# Designing a minibinder for an aspartate and its neighbors on a UPF0311 protein

An aspartate sits on an exposed strand of UPF0311 protein CSW64_17970, from Pseudomonadota, with arginines, threonines and a valine nearby. That mix of charged and nonpolar surface is the target for a 65-residue helical minibinder. All structures and outcomes here come from computational prediction, not measurement, and real binding may differ.

Target sequence: MTGNNKGLATRPLCTVDIRLEDAAPIVVGKTPWRNRRISHIAGGVFTGDRLKGVVHPGGADWSEGGANAAGDVLTLVDVRALWTTDDGAQIYVVYAGRLNIPAGALADFRDPAKVETLPDDAYYFRTLVTFETAAPRYSWLNEITAVGVGRRTIAGVRYDIAEVL

Starting binder: MKDLQDFLDEMYRDYLLFSFSVRRFRSGKDNSPNSKKIIDLLLESLKSKYGDEFVKYVLEFLELQ

Co-folded model of the target and the binder:
Amino acid sequence: MTGNNKGLATRPLCTVDIRLEDAAPIVVGKTPWRNRRISHIAGGVFTGDRLKGVVHPGGADWSEGGANAAGDVLTLVDVRALWTTDDGAQIYVVYAGRLNIPAGALADFRDPAKVETLPDDAYYFRTLVTFETAAPRYSWLNEITAVGVGRRTIAGVRYDIAEVL
Amino acid sequence: MKDLQDFLDEMYRDYLLFSFSVRRFRSGKDNSPNSKKIIDLLLESLKSKYGDEFVKYVLEFLELQ
Repeated sequence: MTGNNKGLATRPLCTVDIRLEDAAPIVVGKTPWRNRRISHIAGGVFTGDRLKGVVHPGGADWSEGGANAAGDVLTLVDVRALWTTDDGAQIYVVYAGRLNIPAGALADFRDPAKVETLPDDAYYFRTLVTFETAAPRYSWLNEITAVGVGRRTIAGVRYDIAEVL
Repeated sequence: MKDLQDFLDEMYRDYLLFSFSVRRFRSGKDNSPNSKKIIDLLLESLKSKYGDEFVKYVLEFLELQ
């Protein structure tokens, strides 16, 4: 029992599976300010008690690559996406966060044949998520903040998203 | 009941992601060698999770589309 924990309370919101365009990001490369890579969203599907639908093609992760002194990959995730609910509502979804991959996990993380065998603690993938919609049935999304736990999958990424209470 | 719904939701997402990938491949929108490898891996994942009979029906359905 952890009843005296003053930590962050959450409840499940949805799970989304993303199909990315091509396995590798489009590399802009090392600019004067950033190491920029873009991963475009080809589509996807989300399910949850209150949310179900598809992910529109055309969004992307405008990611930035980095590393720490140990050689671990430190990636800034920065995504803009459009979700369409099964009843036709449009939801603008924004999420940003960290994808930190220890050097020892990197080869398996990058291999679609092996990536889903990695244990849950093999890498750190966490996002902050916000929503925007004009649809009255989903207007409660405008009033919340959510967090996501990401996993690299064969086809792209999966996020388990929870509403912060 | 929640465990069953979670299972059905996962199967639904897995099916849609696979079928979407196959349709893009067939249409020529995404038919690279890498895309074929991803589809093959997704197929093996479906077999592992849901069995050969499920995959047989999925493939038959997609051939009729």

The binder's first helix lies across the target's strands, with binder R13 facing the aspartate, D17. A connecting loop passes target E21 and D22, and the second helix meets a loop patch formed by target P112, A113, I154 and A155. The third helix makes no steady contact. Each variant adds mutations to the best binder so far, the working design, and is compared with it.

## The two contact helices

According to the structural model, R13K, F20W, D30L and L41H together sharply decrease binding. The original side chains reach target D17, R19 and the P112 patch, so the mutations touch the whole interface. No reliable bound arrangement emerges, and we cannot tell which is responsible.

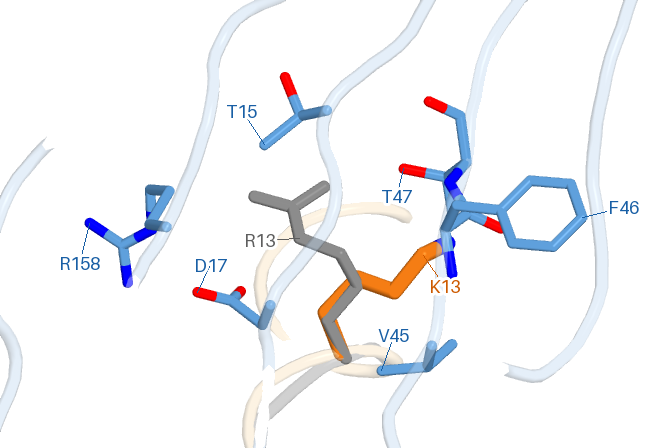
R13K, overlaid on the earlier design's pose near target T15, D17, V45 and T47, with the old side chain in gray, the new one in orange and the target's residues in blue. Only one of the repeated predictions is pictured each time, with dashes for its possible hydrogen bonds; only those that persist from model to model count as bonds in the text.

L4E with S45R yields a binder predicted to grip the target more firmly. Position 4 has no lasting contact before or after. On the second helix, the short serine only grazes target E116 and I154, while arginine rests against both and forms a salt bridge with E116. That reach probably explains the gain, despite the positive target R158 nearby. This becomes the working design.

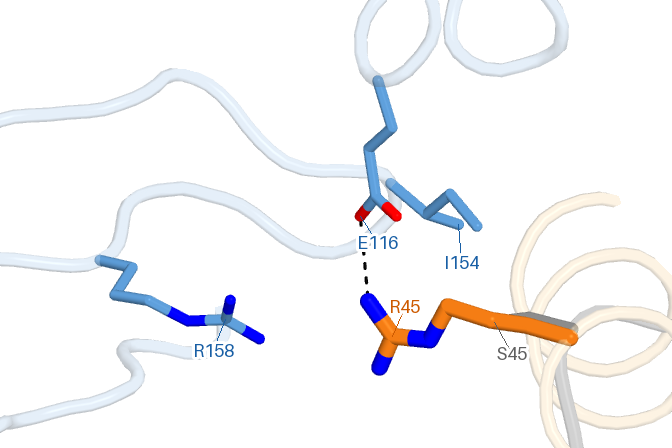
S45R beside target E116, I154 and R158.

The D3S and N34R variant is modelled as about as good a binder as the working design. Position 3 stays off the target. Binder R34 leans on target D22, which the asparagine only brushed, but approaches the like charge of target R152. Binder S35 gains a hydrogen bond to D22 as binder D30 loses its salt bridge to target R19. The exchanges may cancel, and neither mutation is kept here.

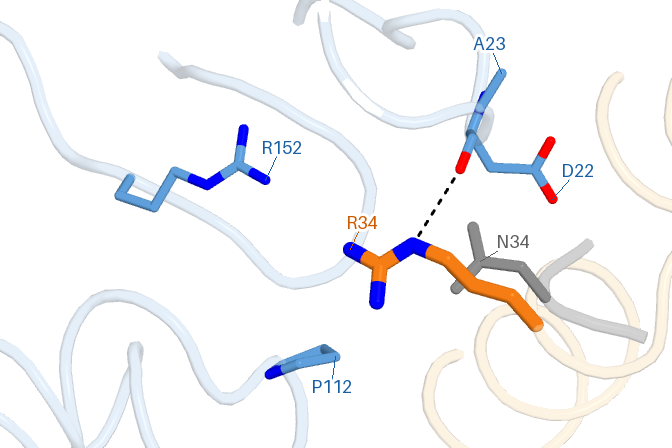
N34R among target D22, A23, P112 and R152.

The combination of L16V, L17I, F20I and N34R is predicted to be a stronger binder. Binder V16 stays on target V45, I17 trades target A155 for V45, and I20 holds target R19 and G43 while leaving A42 to binder R24. R34 again sits near target R152. Since N34R brought no clear gain in the previous variant, the compact, branched side chains may be what suits these strands, though none is tested alone. All four join the working design.

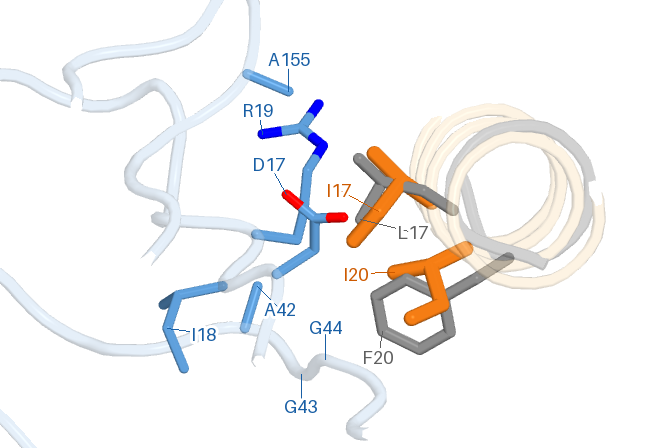
L17I and F20I facing target D17, R19, A42, G43 and A155.

## The outer surface and connecting loop

The D40K and E63D variant is expected to bind about as well as the working design. These positions, on the second and third helices, have no steady target contact in either form, which probably explains why even a charge reversal passes unnoticed. Neither is adopted.

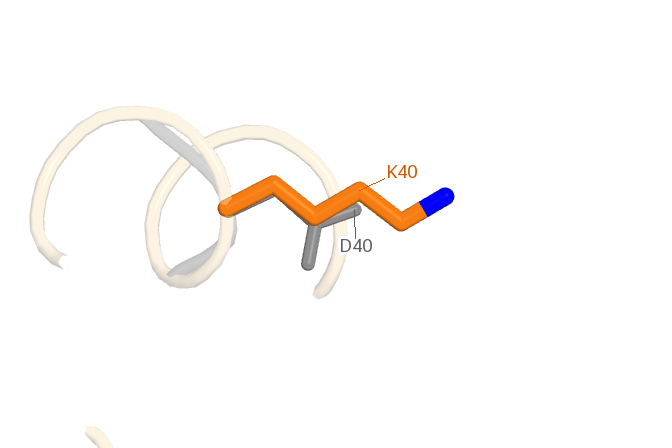
D40K, with no target residue close enough to draw.

In the model, K2S, E10D, D30Q and R34Y leave binding essentially unaffected. Binder Q30 hydrogen bonds to the backbone of target L20 and E21 instead of D22, and removes a negative charge from an acidic neighborhood. Y34 settles on target A23 and P112. Meanwhile, S2 gives up a salt bridge to target D49, and position 10 loses a glancing touch with target R158. The working design stands.

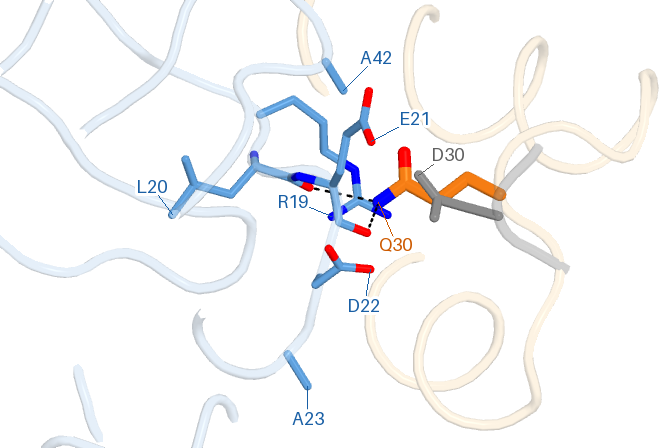
D30Q near target R19, L20, E21 and D22.

## The central strands and the nonpolar patch

R13K, D30E, I38M and L42M yield a binder predicted to grip less firmly. Lysine 13 keeps the packing and the hydrogen bond to target T47, but loses the salt bridge to D17, perhaps because it lacks arginine's broad, forked tip. Binder M38 retains target I154 but lets go of P112 and A155, while M42 keeps the leucine's partners. A new salt bridge from binder E30 to target R19 apparently does not compensate.

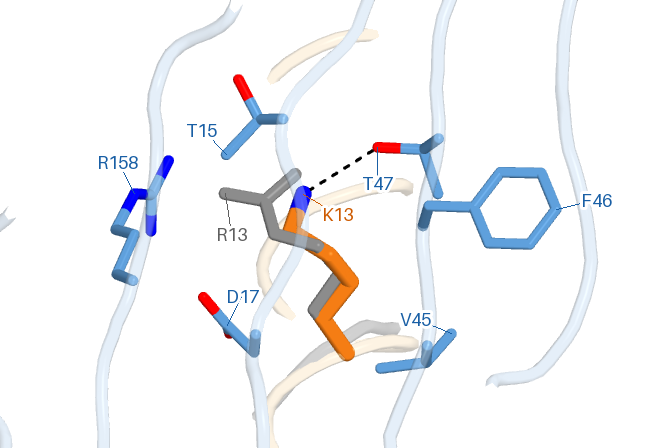
R13K among target T15, D17, V45, T47 and R158.

The R13K, I17L, K37A and I38Q variant is also modelled as a worse binder. Again the lysine misses the salt bridge to target D17. Binder L17 slips off target V45, and A37 loses a faint contact with target D111. Q38 hydrogen bonds to target R19 and the I154 backbone, but leaves P112 and puts a polar group on a greasy patch. Any of these could contribute.

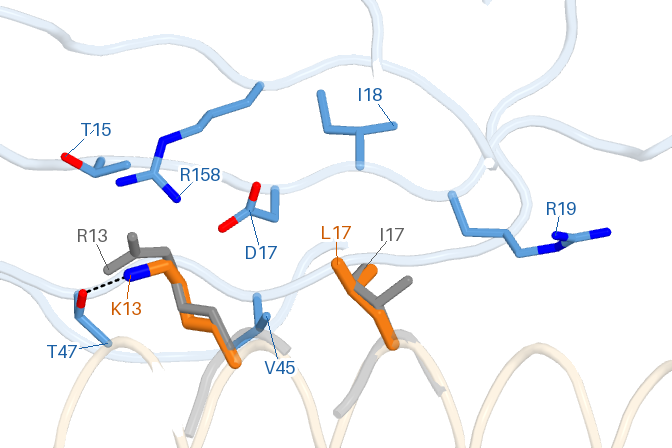
R13K and I17L near target D17, R19, V45 and T47.

The L41F and L42R pair is predicted to be a weaker binder. Phenylalanine keeps the leucine's contacts with target P112, A113 and I154. Arginine 42 abandons target I154 and A155 for a salt bridge with E116, already the partner of binder R45. The lost nonpolar packing is the likelier cost, although the larger ring may matter too.

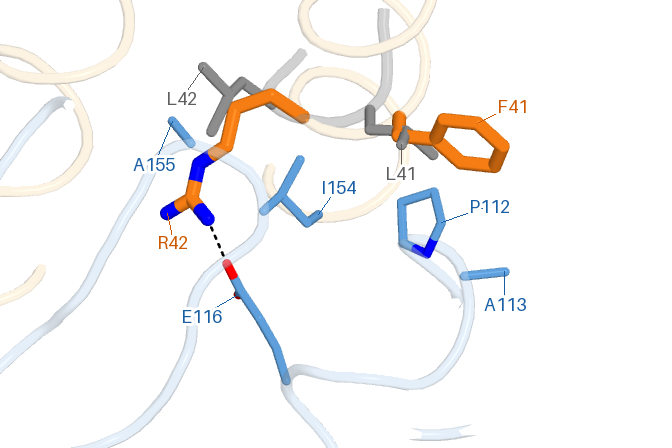
L41F and L42R by target P112, A113, E116, I154 and A155.

The I20T and S35P variant is expected to bind less avidly. Isoleucine lies against target R19 and G43, whereas the smaller, polar threonine only skims R19. Proline 35 touches target D22 but cannot donate the serine's hydrogen bond, and binder D30 loses its bond to the D22 backbone. Both mutations plausibly hurt.

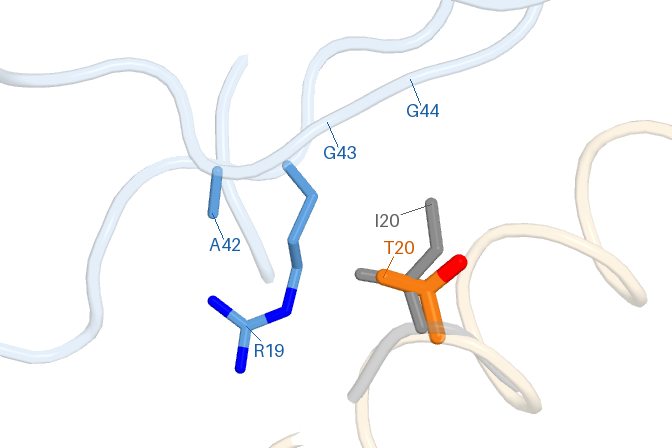
I20T over target R19, A42, G43 and G44.

The model has R13T with S35Y decreasing binding greatly. Threonine still touches target D17 and V45, but loses the salt bridge and no longer reaches T15 or T47. Binder Y12 also comes off target T47 and K52, suggesting that the surrounding region loosens. Tyrosine 35 exchanges the hydrogen bond to target D22 for only marginal contact.

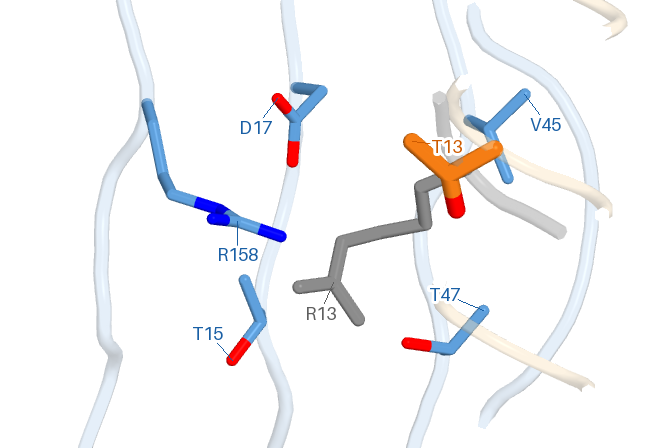
R13T near target T15, D17, V45 and T47.

R13N, R34M, L41M and L42V give a binder with a far weaker predicted grip. Asparagine hydrogen bonds to target D17 and T47, but has no charge to pair with D17 and falls short of T15. Binder M34 makes no steady contact, M41 keeps the leucine's partners, and both V42 and binder I38 lose target A155. Neutral hydrogen bonds seem a poor substitute for the arginine, though the thinner packing on the patch may share the blame.

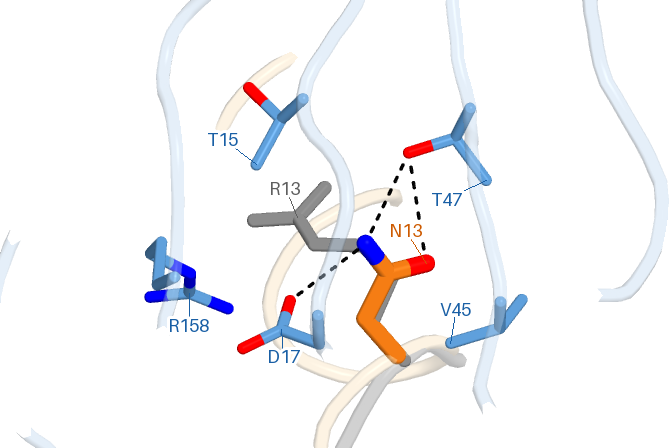
R13N beside target T15, D17, V45 and T47.

The Y12D and R13W variant is computed to be a much worse binder. It replaces a tyrosine resting on target V45, T47 and K52 with a short acid, and the partner of D17 with a bulky, uncharged ring. The model cannot place this binder confidently, so there are no new contacts to interpret.

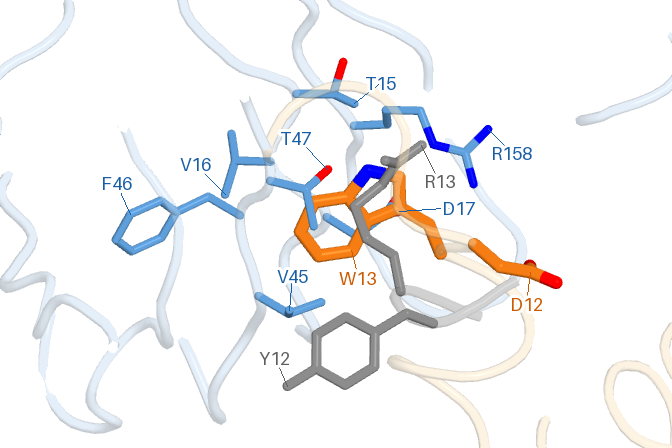
Y12D and R13W, overlaid on the earlier design's pose near target D17, V45 and T47.

The combination of I20M, S21W, R34E and I38M is predicted to be a far weaker binder. Binder M20 shifts from target R19 toward G44, and W21 presses on R19 in place of the serine's hydrogen bond. Binder I17 loses R19 too, M38 leaves target A155, and E34 finds no partner. Crowding around R19 is one possible cause, and binder R13 is untouched, so the arginine alone does not appear sufficient.

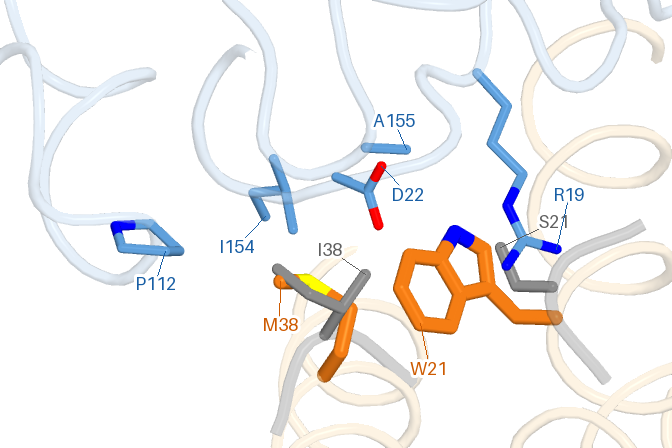
S21W and I38M near target R19, P112, I154 and A155.

## The third helix and the rim

The K56N and L64R variant is expected to bind about as well as the working design. Both positions are on the third helix, and neither old nor new side chains engage the target. They are not carried forward.

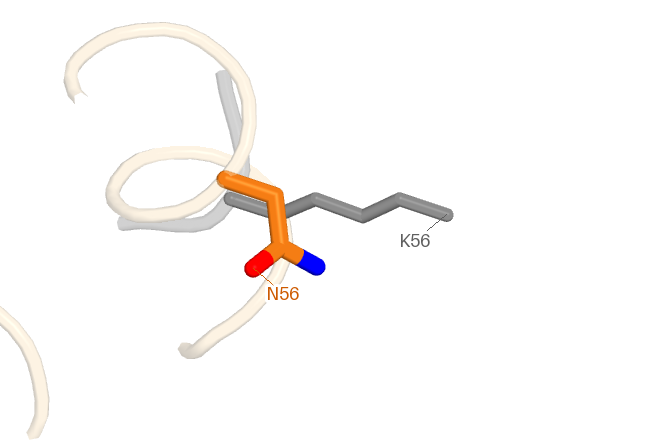
K56N, with no target residue near enough to show.

R26K, Y50H, V55A and L62A leave modelled binding about the same. Spread over all three helices, none has a steady target contact before or after. Trimming nonpolar residues could affect the binder's own stability, which this comparison does not establish. The working design is unchanged.

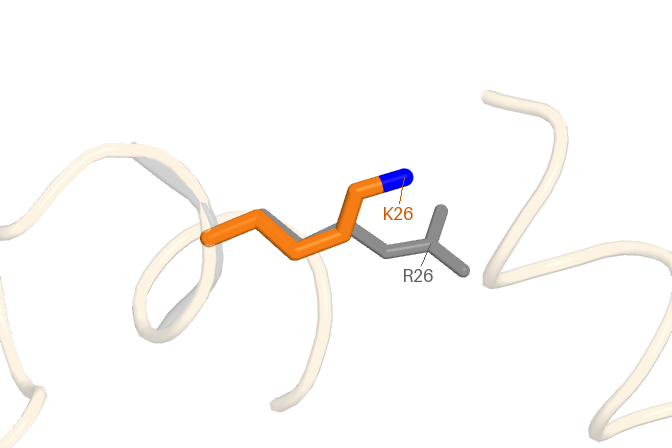
R26K, with no target residue within drawing range.

K2L with D30E yields a binder predicted to grip about as firmly. Leucine drops the salt bridge to target D49. The longer acid at position 30 gains one with target R19 and keeps its bond to the D22 backbone, but now lies near the negative charges of both E21 and D22. These effects may offset each other or simply be small, and the pair is not kept.

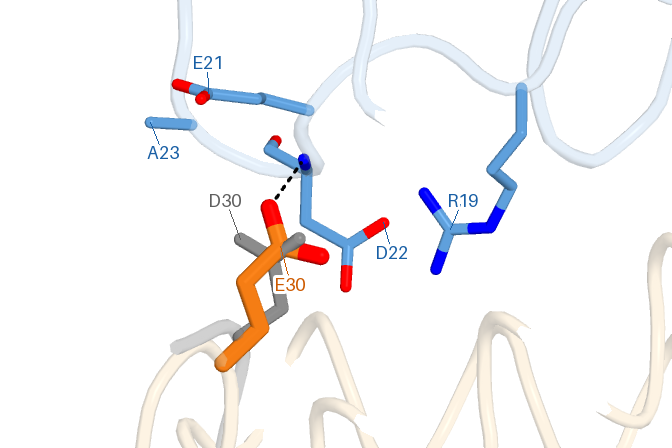
D30E among target R19, E21, D22 and A23.

## The strand-facing side of the first helix

The R13Y, V16F, R24V and I38M variant is modelled as a much worse binder. Tyrosine covers the arginine's footprint and hydrogen bonds to target T47, but cannot form the salt bridge to D17. Binder F16 spreads onto target G44 and V54, V24 loses the salt bridge to target E21, and M38 leaves P112. Extra aromatic packing does not appear to repay the lost charge pairs.

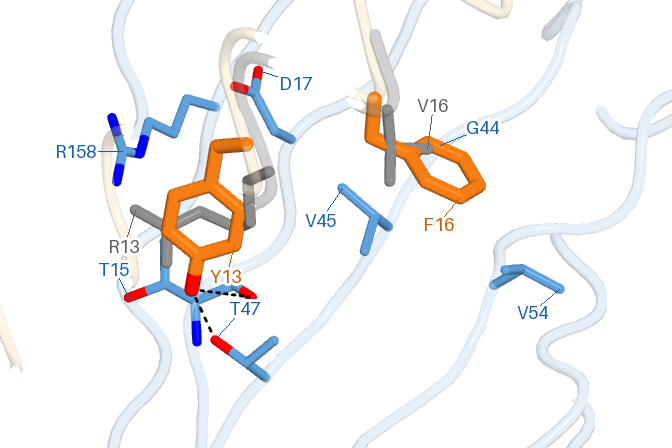
R13Y and V16F against target D17, G44, V45, T47 and V54.

## What this target wants

The best design overall carries L4E, L16V, L17I, F20I, N34R and S45R, and is predicted to bind better than the starting binder.

Its sequence: MKDEQDFLDEMYRDYVIFSISVRRFRSGKDNSPRSKKIIDLLLERLKSKYGDEFVKYVLEFLELQ

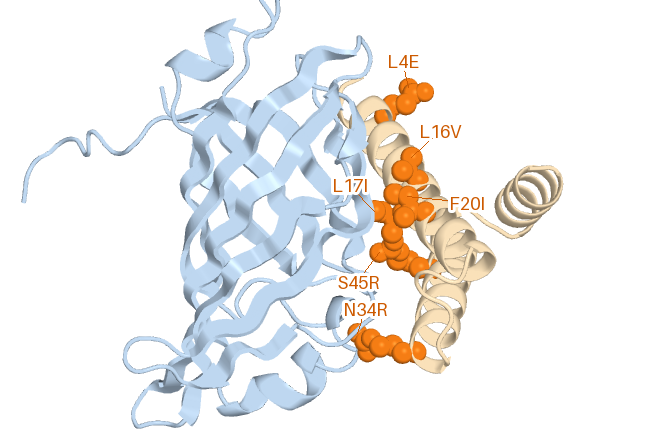
The final complex, with the target in pale blue, the binder in pale orange and side chains that differ from the start as orange spheres.

The predictions favor arginine at binder position 13, pairing with target D17, hydrogen bonding to T47 and lying across T15 and V45. Every variant that replaces it fares worse, even with lysine, although each also carries other mutations. Beside it, the favored design has tyrosine at 12 and compact, branched nonpolar residues at 16, 17 and 20, covering target V45, R19 and G43. Serine at 21 hydrogen bonds to target R19, and arginine at 24 pairs with E21.

On the second helix, the predictions favor isoleucine at 38 and leucines at 41 and 42 for the target's P112, A113, I154 and A155 patch. Arginine at 45 reaches target E116 from the edge, and serine at 35 bonds to D22. Binder positions 2, 30 and 34 accept varied chemistry, as do the tested positions away from the target.

The changes to avoid, by these predictions, are breaking the charge pair with target D17, crowding the first helix with large aromatics, and trading nonpolar packing at binder positions 20, 38 or 42 for polar side chains.